Side-chain changes in a minibinder against a STAS domain-containing protein

The target is a STAS domain-containing protein, or possibly one domain of it. Its binding site is a largely helical, hydrophobic patch, bordered by charged side chains and a loop with exposed backbone.

Target sequence: MAAIALPENLDLKAAAPLKAALVERRGAAIEIEADKVRRLGGLCLQVLLAGRKAWEQDGQVFSIKGPSEAFVETIRLFGAEGALLSAEFQGAES

Starting binder, 91 residues: PSEAEIIKSLVRMIEEQYRKDPERFKSPDVKEMFIDELAELMSKLLKVSGGGEYDPDDPDSIFELLRKNAPGLQLPDDMVKEVARRVYEMR

Modelled complex:
Amino acid sequence: MAAIALPENLDLKAAAPLKAALVERRGAAIEIEADKVRRLGGLCLQVLLAGRKAWEQDGQVFSIKGPSEAFVETIRLFGAEGALLSAEFQGAES
Amino acid sequence: PSEAEIIKSLVRMIEEQYRKDPERFKSPDVKEMFIDELAELMSKLLKVSGGGEYDPDDPDSIFELLRKNAPGLQLPDDMVKEVARRVYEMR
């Protein structure tokens, strides 16, 4: 099982490193640790969405673990709950 | 896909959430998050699509550039003006 711990600030500059980290770990189930995230930008969200689709195509588990409130708020703002979050977090709002 | 195409896709996603439930966006906290994120996306779009030159003393020039560079943006004019002002402030 692979893992990535997301940094506190997932802004524009973080998108390329995040994509690279996902590409390096493709081929196995992955856990994305989102508990430390204080800001999630739209480009990094897109990288996560694309990664989730790639893992789904591989038949491998892609899971978000411990998403911070800031992470959930951005996910909900873009309507991406069903794509990225387990059911228990989909109702979390401000 | 290019950075501009990715940004436009994200703008459509967030705009669709507004369209589905505009009452949710009357909450001041939700509205502020929406305006901030949209302004960041639009600022990036203007930079990558060659709209990087505009009148820095005139937020209305940014409003016109947003309407021109994001023609699919179907938000009320007052919200687009708030976004334009925020884009101006990010310079």

Target Leu43, Leu77 and Phe78 form the greasy centre, with target Arg39, Glu73 and Arg76 around it. The binder approaches with its first three helices. Each mutant is made from, and compared with, the best design so far, called the reference. All structures and shifts in binding here are computed predictions, not measurements.

1. Problem: Could you tell me whether R24W is likely to hurt the interaction? Solution: Yes, it is predicted to hurt badly. Binder Arg24, in helix 2, hydrogen-bonds to the backbone of target Arg76, despite their like charges. With tryptophan, the binder cannot be placed reliably. The bulky ring may be a poor substitute for a flexible polar chain, but there are no trustworthy new contacts to confirm that.

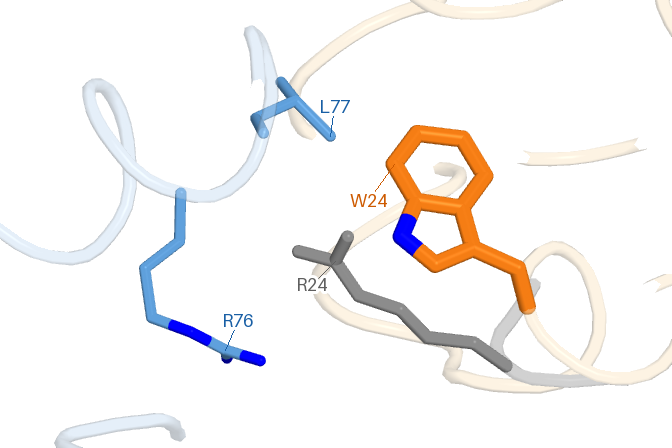
R24W laid onto the reference pose, with the old side chain gray, the new one orange, and target Arg76 and Leu77 blue. Only one of the repeated predictions is pictured each time, with dashes for its possible hydrogen bonds; the text goes by what most predictions agree on, which may be fewer bonds.

2. Problem: Suppose we are deciding whether to order R24A. Does it bind better or worse than the reference? Solution: Worse; predicted binding drops. Alanine cannot make the side-chain hydrogen bond to target Arg76, and the binder adopts a different pose, in which its Ala24 grazes target Leu12. Since small and large replacements both lose, bulk alone seems not to be the trouble.

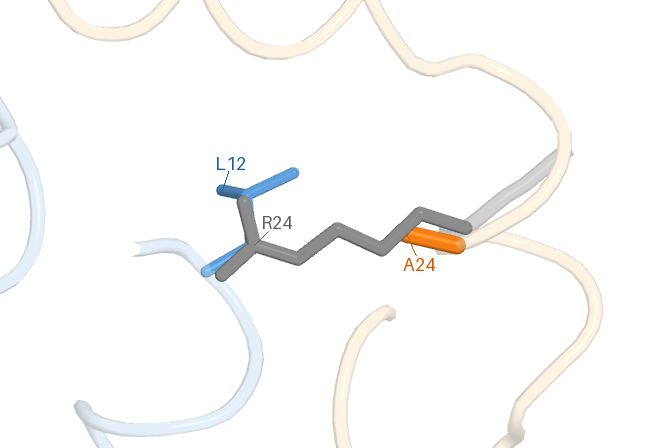
R24A near target Leu12, with the old binder laid onto the new pose.

3. Problem: How would binding shift if the binder took on E37S? Solution: It is predicted to stay about level, so the reference stands. Binder Glu37, in helix 3, hydrogen-bonds to the backbone of target Gly42 and lies against target Leu77 and Phe78. Serine keeps all but the Leu77 contact. The pose shifts: helix 1 gains contacts with target Leu45, Gln46 and Ala50, while binder Leu10 leaves target Gly42, Leu43 and Phe78. These gains and losses may cancel.

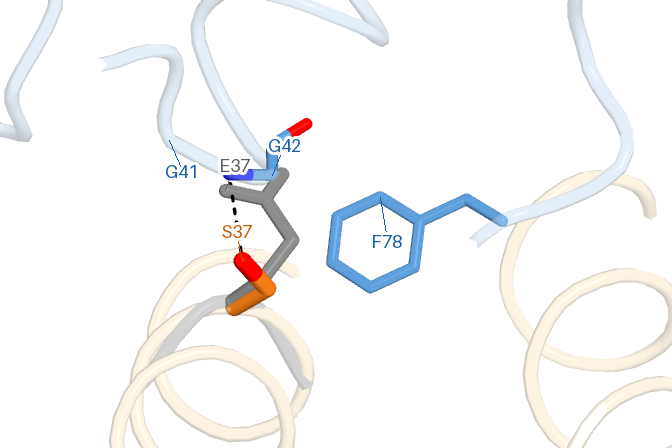
E37S with target Gly41, Gly42 and Phe78, the old binder laid onto the new pose.

4. Problem: Does E37Q leave the binder better or worse off than the reference? Solution: Far better in predicted binding, and this mutant becomes the reference. Binder Gln37 keeps the glutamate's contacts, adds a hydrogen bond to the backbone of target Leu40 and rests on target Gly41. Nearby, binder Asp36 gains a salt bridge to target Arg39, and binder Met33 and Glu40 reach target Thr74 and Leu12 respectively, though binder Phe34 eases off target Leu77. A neutral amide probably suits this spot because it can donate hydrogen bonds to backbone carbonyls and avoids burying a charge beside hydrophobic residues.

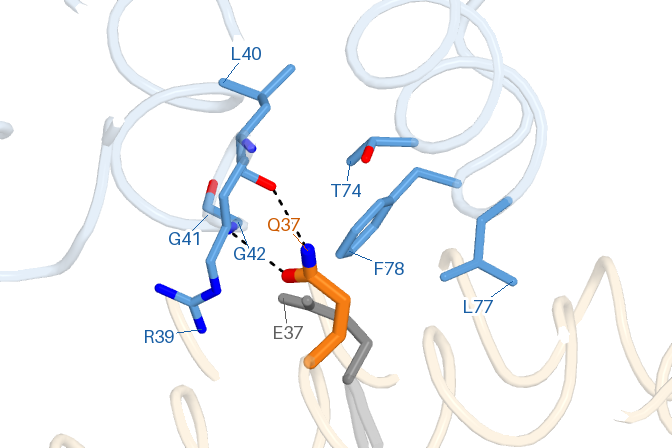
E37Q among target Arg39 to Gly42, Thr74, Leu77 and Phe78.

5. Problem: The claim is that R24L binds better than the reference. Agree or disagree? Solution: Disagree; it is predicted to bind far worse. Leucine, which lacks arginine's charge and hydrogen-bonding groups, leaves the binder without a dependable pose. In this reference, binder Arg24 only brushes target Arg76 and Leu77, so its contacts do not explain so large a loss.

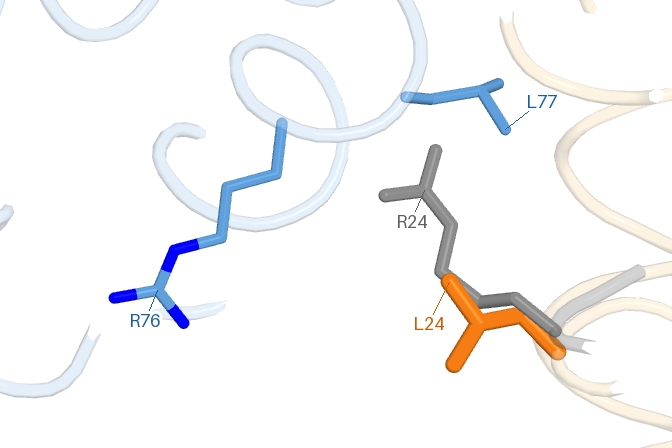
R24L laid onto the reference pose beside target Arg76 and Leu77.

6. Problem: Can M33L be regarded as beneficial for engaging the target? Solution: No, it is computed to be inconsequential and is not kept. Binder Met33, in helix 3, lies against target Glu73, Thr74 and Leu77. Leucine loses only Thr74, suggesting that another hydrophobic side chain of similar size can do the job.

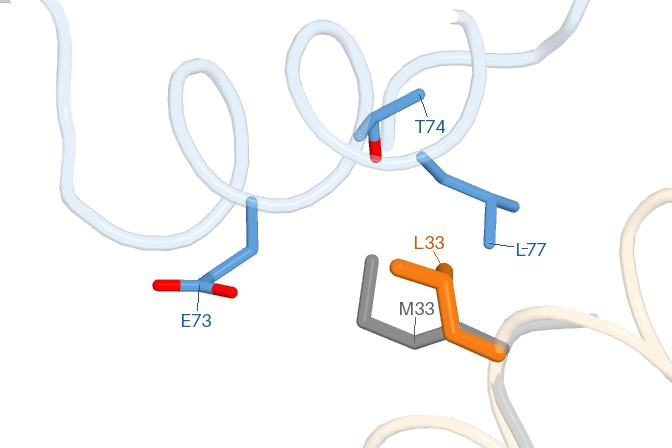
M33L with target Glu73, Thr74 and Leu77.

7. Problem: Would you say whether I7Y/I14M is likely to hurt the interaction? Solution: Yes, predicted binding suffers. In binder helix 1, Ile7 skims target Leu43, and tyrosine adds only a faint touch on target Leu12. Binder Met14 meets target Leu77 and Phe78 just as isoleucine does. Packing is reshuffled elsewhere: binder Arg24 and Phe34 gain contacts, but binder Leu10, Phe25 and Met33 lose target Leu43, Leu77 and Thr74 respectively. The hydrophobic face may fit less well, though neither change can be blamed alone.

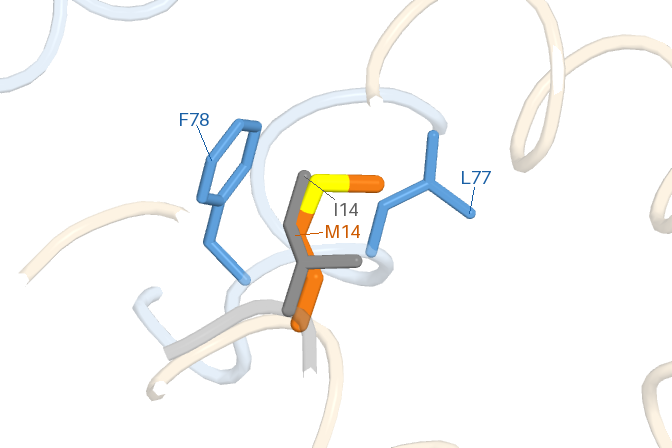
The I14M change against target Leu77 and Phe78.

8. Problem: If we order Q37L, do we get a better or worse binder than the reference? Solution: Worse; modelled binding drops. Binder Leu37 sits against target Gly41, Thr74 and Phe78, but gives up glutamine's contact with target Leu77 and its hydrogen bonds to the backbone of target Leu40 and Gly42. Hydrophobic packing apparently cannot replace those polar bonds.

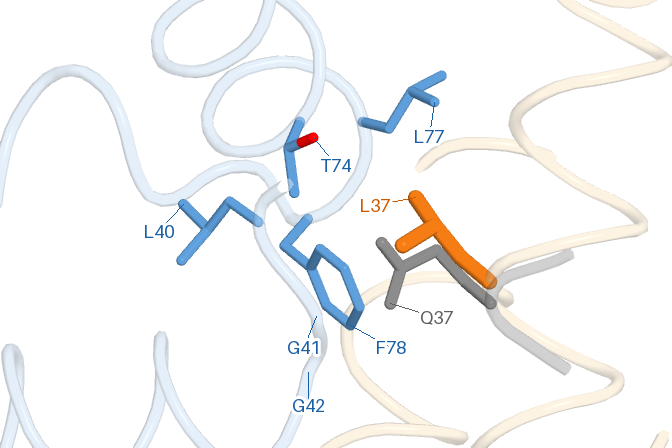
Q37L among target Leu40 to Gly42, Thr74, Leu77 and Phe78.

9. Problem: How would binding shift with E3L/E40A? Solution: It is expected to weaken. In binder helix 1, Leu3 turns a glancing contact with target Leu43 into real packing. In helix 3, Ala40 gives up glutamate's salt bridge to target Arg39 and most of its contact with target Leu12. Binder Gln37 and Lys44 also lose target Gly41 and Leu43 respectively. The missing salt bridge is a plausible cause, but the two changes are not tested separately.

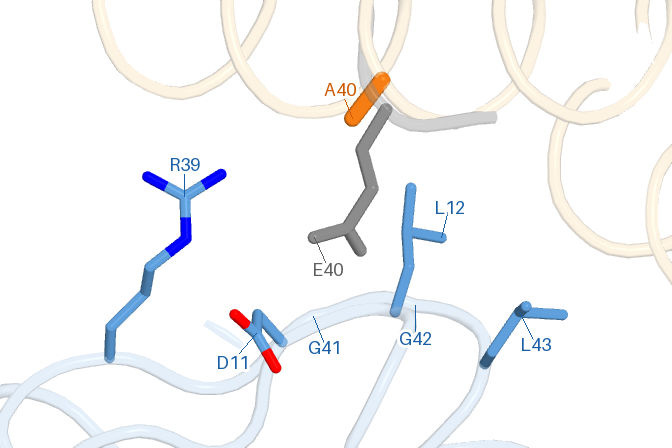
The E40A change near target Asp11, Leu12, Arg39 and Leu43.

10. Problem: Tell me, does F34V bind better or worse than the reference? Solution: Better, by prediction, and F34V joins E37Q in the reference. Both phenylalanine and valine at this helix 3 position scarcely reach target Leu77. Binder Arg24 now settles against target Arg76, while binder Leu41 leaves target Phe78. Direct contacts do not explain the gain; perhaps the smaller side chain lets its neighbours sit more comfortably.

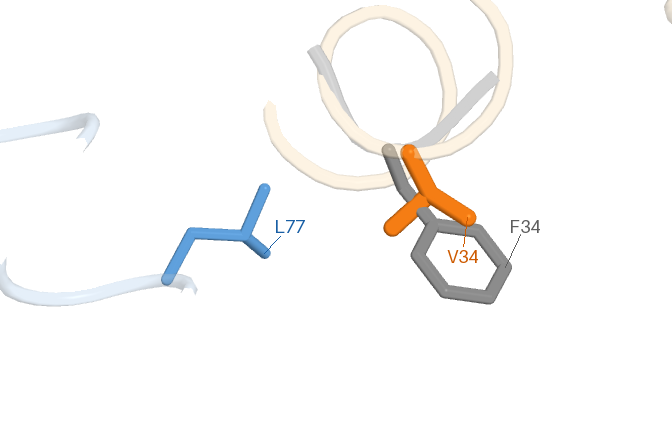
F34V beside target Leu77.

11. Problem: Someone claims that D29K outdoes the reference. Do you agree? Solution: Disagree; predicted binding is about equal, and the reference stays. Binder Asp29, in helix 3, has no lasting contact with the target, whereas lysine forms salt bridges with target Glu69 and Glu73. Such bridges at an interface's edge may earn little, because water already stabilises the separate charges.

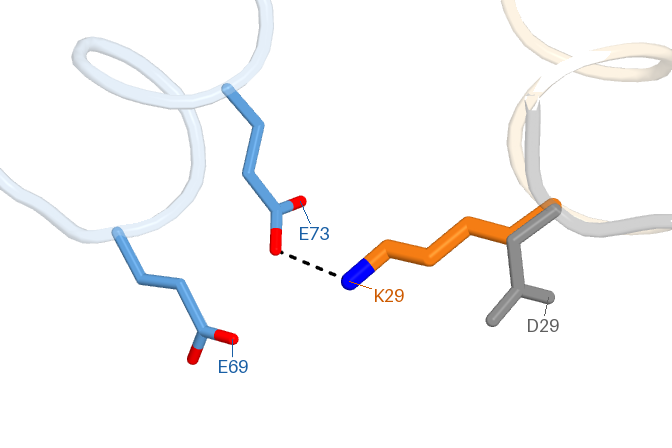
D29K with target Glu69 and Glu73.

12. Problem: Can we count M13I/K44Q as beneficial? Solution: No, it is predicted to be severely detrimental. Binder Ile13, in helix 1, still meets target Phe78, and binder Gln44, in helix 3, still meets target Leu12 and Leu43. Binder Gln17 loses target Gly79, which hardly accounts for the size of the drop. The branched shape at position 13, the lost charge at 44, or both could matter.

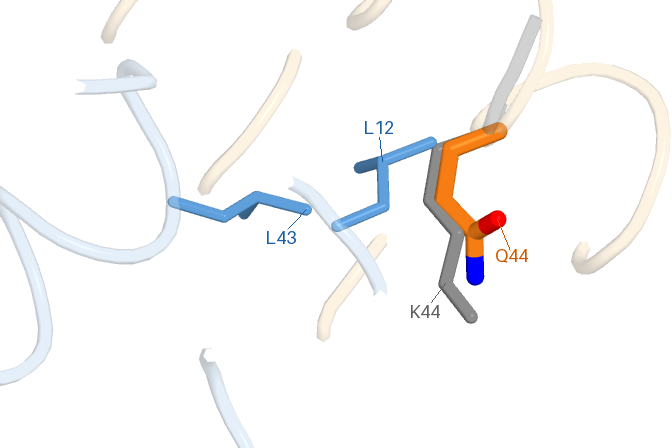
The K44Q change beside target Leu12 and Leu43.

13. Problem: May I ask whether D29K/L66V is likely to hurt the interaction? Solution: No, it is predicted to help, and both changes enter the reference. Binder Lys29 makes a salt bridge with target Glu73 that aspartate lacks. Binder position 66, in helix 4, has no consistent target contact before or after. Since D29K alone is neutral, L66V appears to contribute, by itself or together with the lysine. The contacts do not show how, though packing within the binder is one possibility.

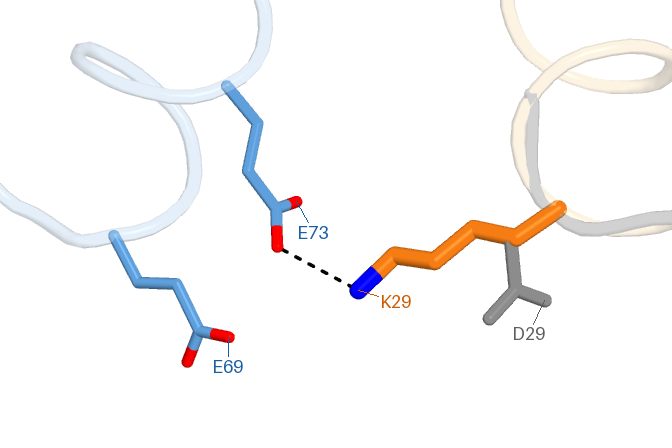
The D29K change of D29K/L66V, with target Glu69 and Glu73.

14. Problem: Before ordering L10V, should we expect better or worse binding? Solution: Neither; the prediction is about the same, and leucine stays. Binder Leu10, in helix 1, touches target Gly42, Leu43, Gln46 and Phe78, and the shorter valine loses Leu43. Binder Ile14 also leaves target Leu77, but binder Ile7 and Met13 pick up target Leu43 and Leu49 respectively, which may compensate.

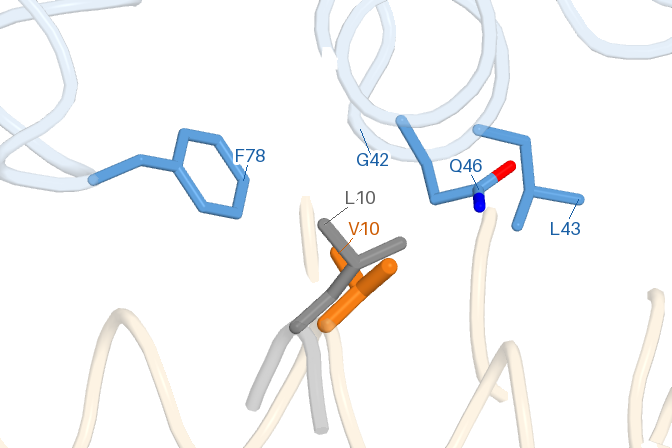
L10V among target Gly42, Leu43, Gln46 and Phe78.

15. Problem: Which way would binding move with E40H? Solution: It is predicted hardly to move, so the reference holds. Binder Glu40 contacts target Asp11 and Leu12 and forms a salt bridge with target Arg39. Histidine keeps Leu12 and both leans on and hydrogen-bonds to Arg39, while binder Lys44 loses target Leu12. A hydrogen bond with some packing seems able to stand in for the charge pair.

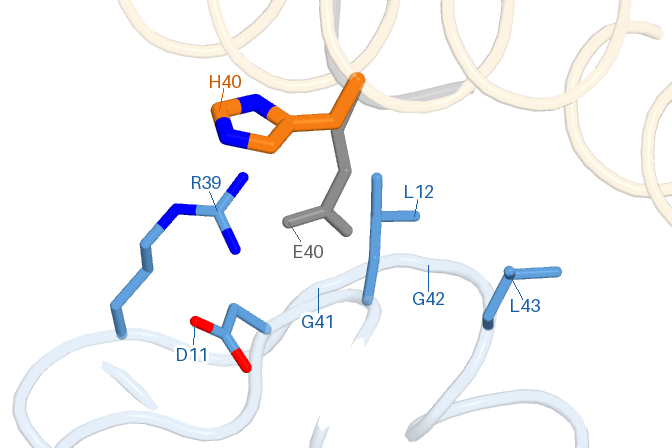
E40H near target Asp11, Leu12, Arg39 and Leu43.

16. Problem: Does I6T/K29N leave binding better or worse? Solution: Neither; computed binding looks about equal, and the pair is not adopted. Binder Thr6, in helix 1, keeps isoleucine's contact with target Gln46. Binder Asn29 loses the salt bridge to target Glu73 and only just reaches that residue. This fits the idea that the bridge is worth little, unless the two changes offset each other.

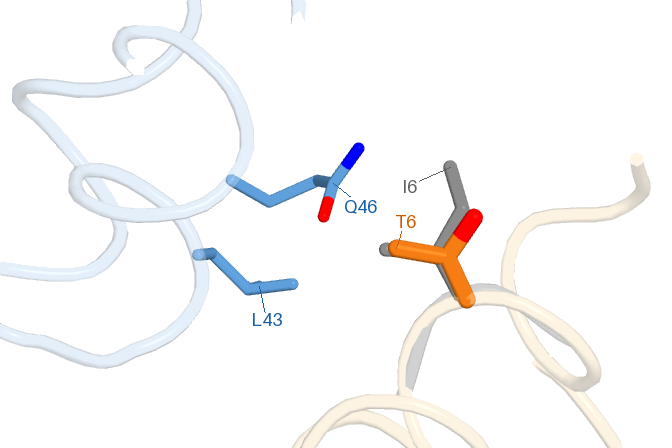
The I6T change with target Leu43 and Gln46.

17. Problem: The claim is that Q74E makes a better binder. Agree or disagree? Solution: Disagree; predicted binding is about equal, and the change is not kept. Binder position 74 lies in a loop, where neither glutamine nor glutamate holds a contact with the target, so the added charge is probably too distant to matter.

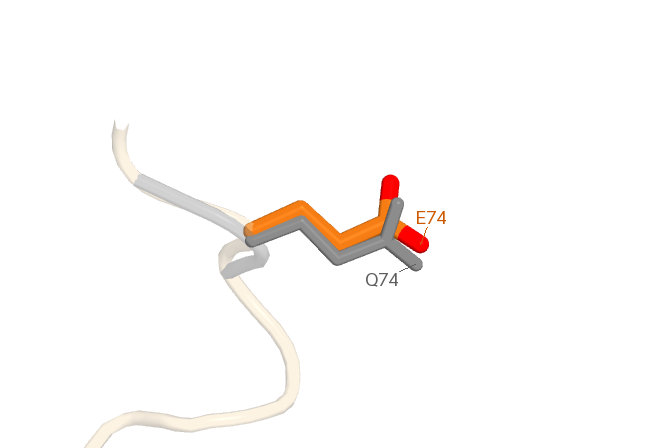
Q74E, with no target residue close enough to be drawn.

The best design overall carries D29K/F34V/E37Q/L66V. It is predicted to bind far better than the start, and its interface is modelled with confidence.

Final binder: PSEAEIIKSLVRMIEEQYRKDPERFKSPKVKEMVIDQLAELMSKLLKVSGGGEYDPDDPDSIFELVRKNAPGLQLPDDMVKEVARRVYEMR

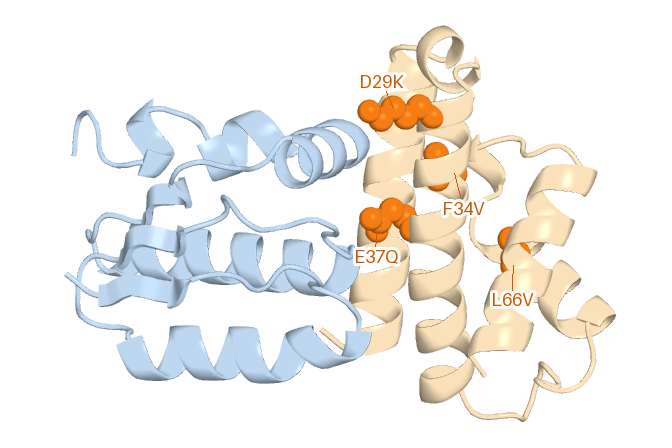
The final complex, with the target pale blue, the binder pale orange and the side chains that differ from the start as orange spheres.

What, then, does this target want? The predictions most clearly favor glutamine at binder position 37, a neutral side chain able to hydrogen-bond to the backbone of target Leu40 and Gly42. Around it, binder Leu10, Met13, Ile14, Phe25, Met33 and Leu41 cover target Leu43, Leu77 and Phe78, with valine tolerated at 10 and leucine at 33. The predictions also favor arginine at binder position 24, beside target Arg76, and glutamate or histidine at binder position 40, facing target Arg39. Valine is preferred to phenylalanine at binder position 34, and to leucine at 66, at least alongside binder Lys29.

The predictions argue against tryptophan, alanine or leucine at binder position 24, and against giving up the amide at 37. They also disfavor I7Y/I14M, E3L/E40A and especially M13I/K44Q as pairs, so keeping binder Met13 and Lys44 is the cautious choice. Salt bridges to target Glu69 and Glu73 are tolerated, but by themselves add little predicted affinity.